User: What surface does this nanobody cover on its target, a LuxR-family bacterial regulatory protein from Nocardiaceae?

Target: MEFVQSTRMAPTCMAHVRGRRVNSRTPRLSAREIEVLLTWLRADSKQEVALELRVGVGTVNTHISRIRTKYINVGRPAPTKAALFARAIQDGHTTLDEW

Starting nanobody: QVQLVESGGGLVQPGGSLRLSCAASGSTSSILLMGWYRQAPGEQRESVASMFNSGSTLYADSVKGRFTISRDNAKNTVALQMNSLKPEDTAVYYCHALDMANDRARSYWGQGTQVTVSS

The predicted pose of the binder on its target:
């Protein structure tokens, strides 16, 4: 499957959204926000995320809330974990092959 | 739990067409997307086409313009129309569903159906 690049030169840190913004309302997530998001999508609880990332649960909650706000601001609200998962796949932060 | 039942594989000549179908049953209310993967001998399994609940689709570059994923009138059923088939499309094709029951990502797989493109 080649519709999502496995390298991170494309949509994230290297290829910032310069060429993609024409028809995309992809929020700008920081590297840390992407890390928290993907860790959350694999976890059963925010406590697991906190342990994995060596932060407090409050910090995890703050990051997830910030990510959701960024999606609201571009007209693509993600109020559930399933919605966040769909966004992560659509925006290239993860690929179907990894799940 | 989700069960996937596939149909439609077979032997076809290059340039030919096949249509695969897959129905999901069981606890299906939380399925986020359904689609198709394929695996040729000695290769890694690769995603071919997927459709989200919203109707948004994703295709592998190698099949764009030749394959079309669609959803049947019966909910939780997806089909893959495969046109202009090439020998390199030969593989076992697996139906895939990504479920989010209890906010936990879980993949479910069909048993696979062989597609062989050979003259």
């Amino acid at each position: 499957m080649e519709f999502v690049q496995s390298t991170r030169m494309a949509p994230t840190c290297m290829a910032h959204v310069r060429g993609r913004r024409v028809n995309s309302r992809t929020p700008r997530l920081s590297a840390r926000e992407i890390e928290v998001l993907l860790t959350w999508l694999r976890a059963d609880s925010k406590q697991e995320v906190a342990l994995e990332l060596r932060v407090g649960v409050g910090t995890v909650n703050t990051h997830i809330s910030r990510i959701r706000t960024k999606y609201i601001n571009v007209g693509r609200p993600a109020p559930t974990k399933a919605a966040l998962f769909a966004r992560a796949i659509q925006d290239g932060h993860t690929t179907l092959d990894e799940w | 739990q989700v069960q996937l039942v596939e149909s439609g594989g077979g032997l076809v000549q290059p340039g030919g067409s096949l249509r695969l179908s897959c129905a999901a049953s069981g606890s299906t209310s939380s399925i986020l997307l359904m689609g198709w993967y394929r695996q040729a001998p000695g290769e890694q399994r690769e995603s071919v086409a997927s459709m989200f609940n919203s109707g948004s689709t994703l295709y592998a570059d190698s099949v764009k313009g030749r394959f079309t994923i669609s959803r049947d009138n019966a909910k939780n059923t997806v089909a893959l129309q495969m046109n202009s088939l090439k020998p390199e499309d030969t593989a076992v094709y697996y139906c895939h569903a990504l479920d989010m029951a209890n906010d936990r990502a879980r993949s479910y797989w069909g048993q696979g159906t062989q597609v062989t493109v050979s003259s």

Expert: It covers a mostly helical patch, where the target's nonpolar Ala82, Phe85, Ala86, Ile89, Leu96 and Trp99 lie alongside polar Asp44, Lys81, Gln90 and Asp97. Numbering is sequential along each chain, with no antibody scheme. All structures and shifts in binding here come from computation, not measurement.

User: What does the first step, D103Y with R104H, do?

Expert: Predicted affinity falls. In the starting CDR3 loop, Asp103 rests against the target's Lys81 and makes a backbone hydrogen bond to it, while Arg104 forms a salt bridge with the target's Asp44. Mostly neutral histidine probably cannot replace that charge, but the variant has no reliable placement, and either mutation could be responsible.

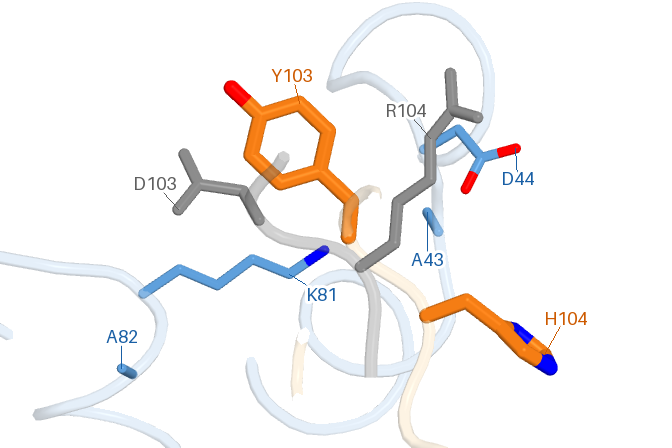
D103Y and R104H, with old side chains gray, new ones orange, and target residues, including Asp44 and Lys81, blue. Throughout, dashed lines are the polar contacts of just the one model drawn; the text goes by what most predictions agree on, which may be fewer bonds.

User: What about F52L in CDR2?

Expert: The modelled interface deteriorates. The binder's Phe52 lies against the target's Ala86, Ile89 and Gln90. Leucine's position is uncertain, but it plausibly covers this stretch of helix less well than a broad ring.

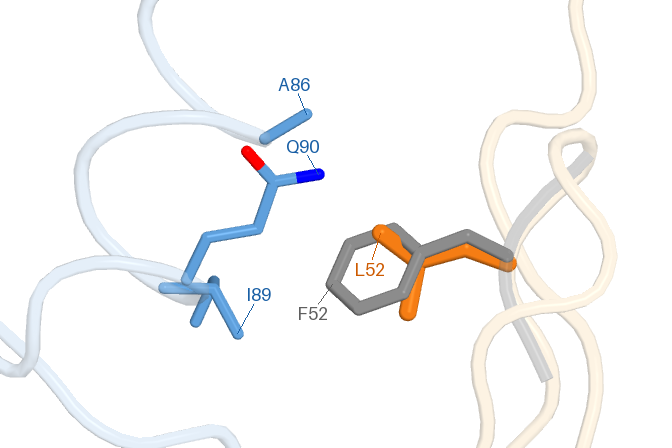
F52L beside the target's Ala86, Ile89 and Gln90.

User: And L58I with D103R?

Expert: This pair lowers predicted affinity. Leu58 in CDR2 only grazes the target's Ile89 and Leu96, while arginine at binder position 103 would bring positive charge near the target's Lys81. Repulsion is possible, though no dependable structure confirms it.

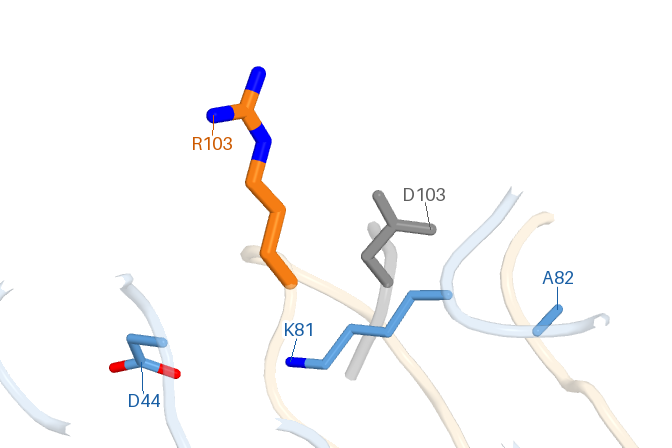
D103R with the target's Asp44, Lys81 and Ala82.

User: How does D103S fare alone?

Expert: Predicted affinity is about level, so the starting design remains the running best. The binder shifts, yet serine keeps both the packing and the backbone hydrogen bond with the target's Lys81. Aspartate's charge therefore seems dispensable here.

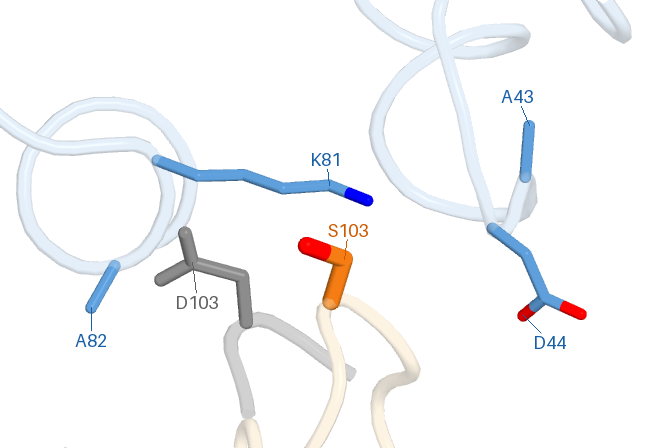
D103S near the target's Asp44, Lys81 and Ala82.

User: What happens with L58F?

Expert: The modelled interface deteriorates. Leucine's light touch on the target's Ile89 and Leu96 gives way to an uncertain arrangement. A lightly engaged position may still be particular about side-chain shape.

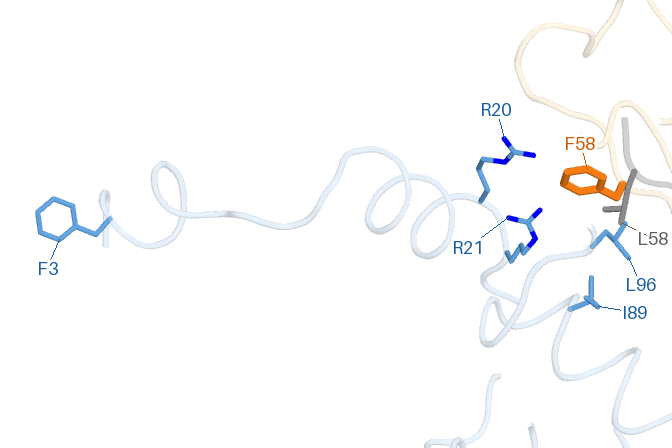
L58F with target residues including Ile89 and Leu96.

User: What follows from L98F with R104H?

Expert: A fall in predicted affinity. Leu98 in CDR3 sits against the target's Phe85, where a bulkier ring might crowd, and the binder again gives up the arginine that pairs with the target's Asp44. The new contacts are unclear, and the two effects cannot be separated.

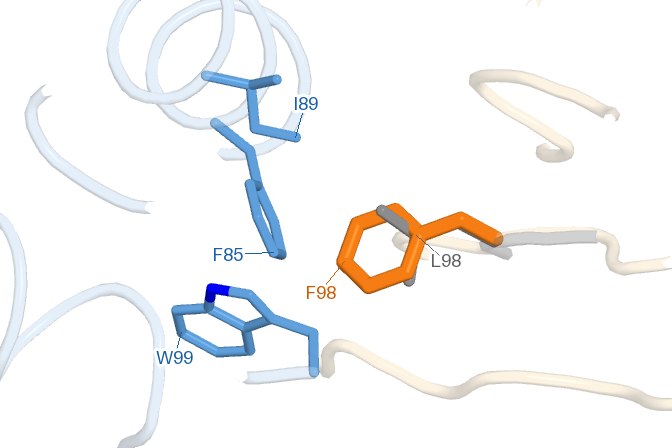
L98F laid onto the earlier pose, by the target's Phe85, Ile89 and Trp99.

User: And L33G with R104Y?

Expert: Predicted affinity falls. Glycine removes the CDR1 side chain that meets the target's Leu96, and tyrosine cannot form a salt bridge with the target's Asp44. Either loss could explain why the variant finds no convincing fit.

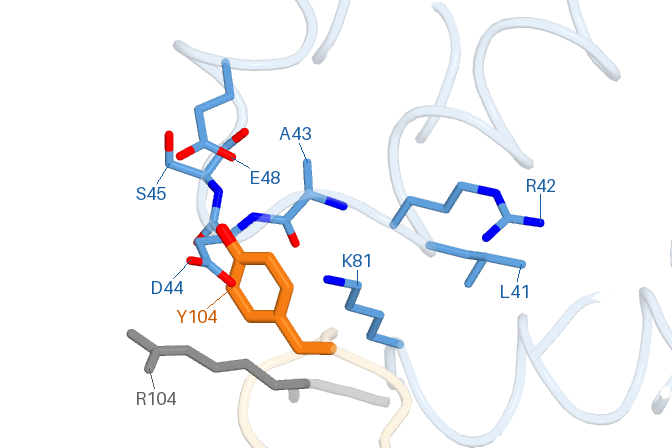
R104Y laid onto the earlier pose, near the target's Asp44, Glu48 and Lys81.

User: What does S56D do?

Expert: Predicted affinity rises, making this the running best. Ser56 in CDR2 has no lasting target contact, whereas aspartate hydrogen-bonds to the target's Gln90. Its longer reach and acceptor oxygens probably suit the glutamine amide.

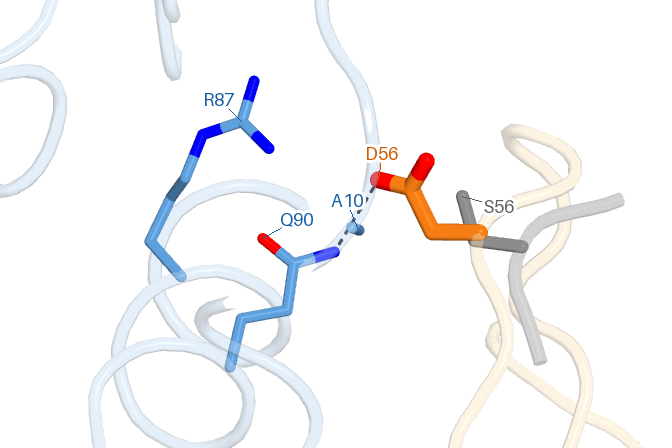
S56D with the target's Ala10, Arg87 and Gln90.

User: With that carried forward, what about F52Y and D103L?

Expert: The modelled interface deteriorates sharply. Tyrosine adds a hydroxyl where the binder's Phe52 meets the target's Ala86, Ile89 and Gln90, and leucine puts a greasy group by the target's Lys81. Burying that hydroxyl may be costly, but the variant's geometry is too uncertain to tell.

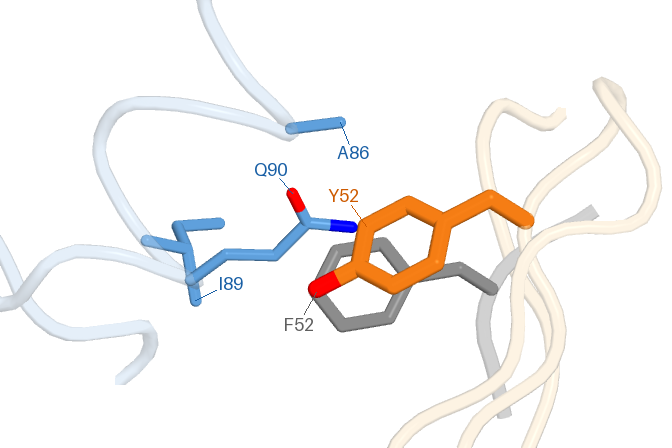
F52Y beside the target's Ala86, Ile89 and Gln90.

User: How does the step with L98R and R104L go?

Expert: Predicted affinity falls steeply. A charge replaces the leucine against the target's Phe85, and a hydrocarbon replaces the arginine paired with the target's Asp44. Both look chemically mismatched, although no trustworthy complex emerges to show it.

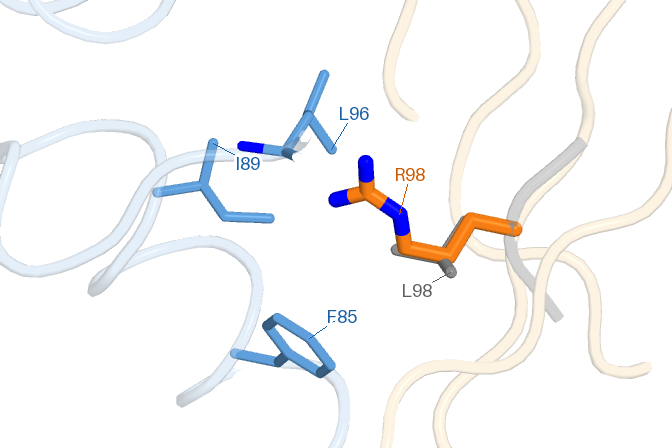
L98R laid onto the earlier pose, by the target's Phe85, Ile89 and Leu96.

User: What about D56G with M100F?

Expert: Predicted affinity holds roughly steady, and neither mutation is kept. Glycine loses the hydrogen bond to the target's Gln90. In a shifted pose, CDR3's Phe100 covers the target's Lys81, Ala82 and Phe85, as methionine does. Better packing might offset the lost bond.

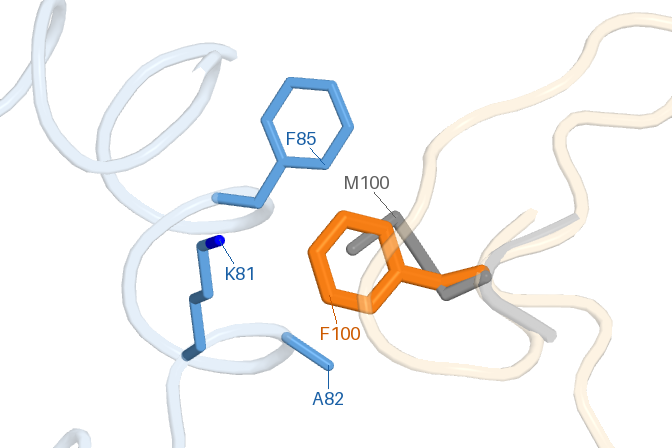
M100F by the target's Lys81, Ala82 and Phe85, with the old binder laid onto the new pose.

User: And T57A with L58T?

Expert: Here the modelled interface deteriorates. The binder's Thr57 has no consistent partner, and its Leu58 just brushes the target's Ile89. With the variant's placement unresolved, these sparse contacts do not explain the result.

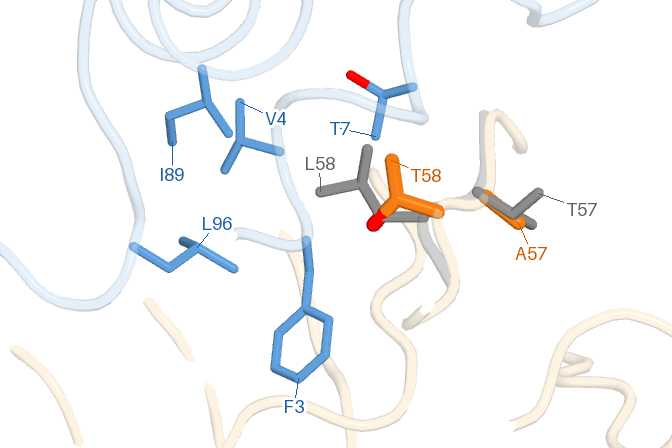
T57A and L58T laid onto the earlier pose, with target residues including Ile89 and Leu96.

User: What comes of S54D with A105P?

Expert: The modelled interface improves, and both mutations join S56D in the running best. In CDR2, Ser54 has no steady contact, but Asp54 forms a salt bridge with the target's Arg87 and a hydrogen bond to its Gln90. In CDR3, proline lies against the target's Phe85 as alanine does, and may stiffen the loop.

The binder also shifts, so that its Asp56 and Leu58 settle against the target's Gln90 and Ile89, respectively. Its Asp103 loses the backbone bond to the target's Lys81, and its Arg104 loses packing against the target's Asp44. Neither mutation can take the credit alone.

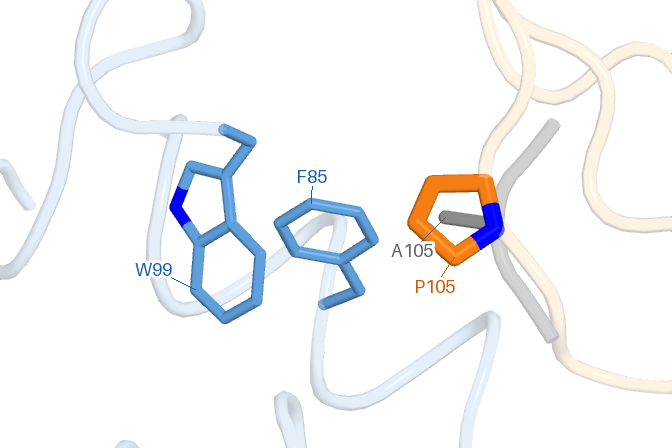
A105P beside the target's Phe85 and Trp99.

User: How about F52Y with L58Y?

Expert: There is a large fall in predicted affinity. The binder's Phe52 and Leu58 both press on the target's Ile89 in the running best. The tyrosines cannot be placed with confidence, but their added bulk and polarity may disrupt this cluster.

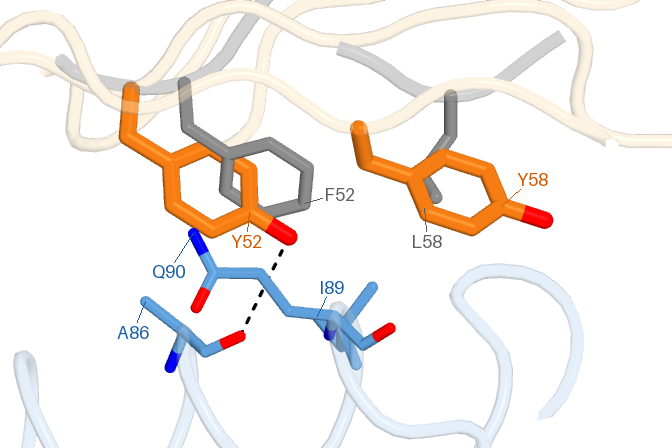
F52Y and L58Y with the target's Ala86, Ile89 and Gln90.

User: And S50T with M100F?

Expert: Predicted affinity rises, and the running best takes on both. In CDR2, Thr50 only skims the target's Leu96, like serine. The binder's Met100 by now contacts the target's Ala82 and Phe85, and phenylalanine also reaches Lys81 as the pose shifts. The ring may pack more fully, though threonine could contribute too.

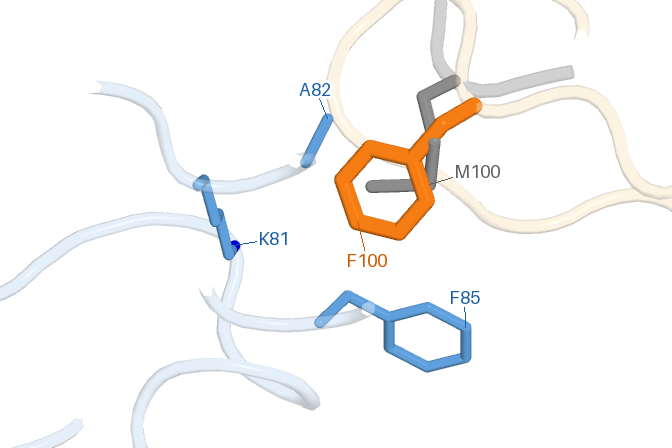
M100F beside the target's Lys81, Ala82 and Phe85.

User: What does N102R do?

Expert: Predicted affinity is essentially unchanged, so the running best stands. The pose moves, but neither asparagine nor arginine at this CDR3 position holds a target contact.

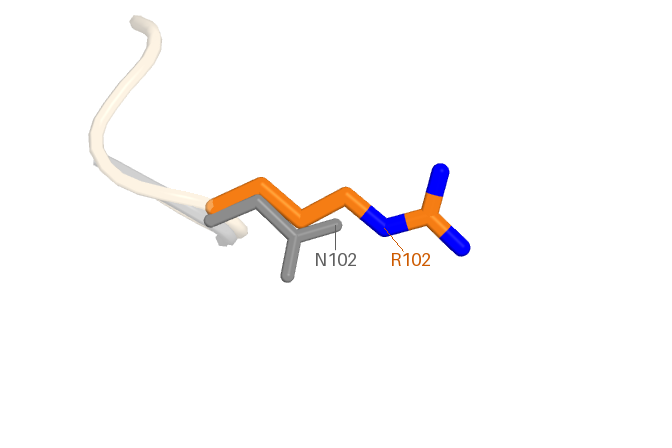
N102R, with no target residue close enough to draw.

User: Which design is best overall?

Expert: The one carrying S50T, S54D, S56D, M100F and A105P. Its predicted affinity is far above the start's, and its interface is modelled with confidence.

Final nanobody: QVQLVESGGGLVQPGGSLRLSCAASGSTSSILLMGWYRQAPGEQRESVATMFNDGDTLYADSVKGRFTISRDNAKNTVALQMNSLKPEDTAVYYCHALDFANDRPRSYWGQGTQVTVSS

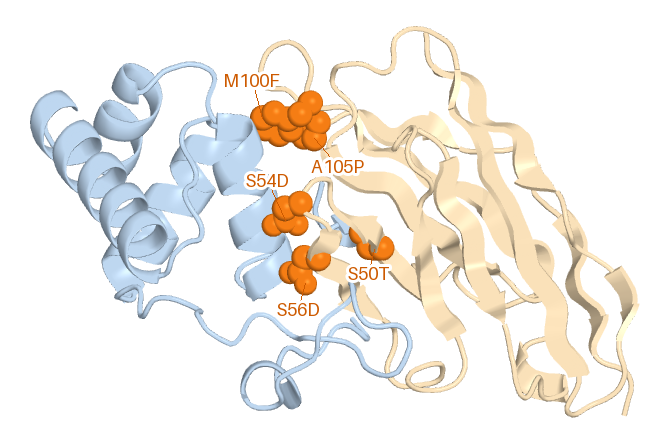
The final complex, with the target pale blue, the binder pale orange and side chains that differ from the start as orange spheres.

User: So what does this target want from a binder?

Expert: The predictions favor a nonpolar core. The binder's Leu32, Leu98, Phe100 and Pro105 gather around the target's Phe85, its Phe52 and Leu58 cover the target's Ile89, and its Leu33 meets the target's Leu96.

Around that core, they favor matched polar partners: aspartates at binder positions 54 and 56 by the target's Arg87 and Gln90, and arginine at 104 for the target's Asp44. The framework's Tyr37, never varied, hydrogen-bonds to the target's Asp97. Binder position 103 accepts a small polar residue, aspartate or serine.

They disfavor leucine at binder position 52 and phenylalanine at 58. On the weaker evidence of paired mutations, they also argue against tyrosine at 52, other replacements for Leu58, glycine at 33, bulk or charge at 98, large side chains at 103, and giving up Arg104.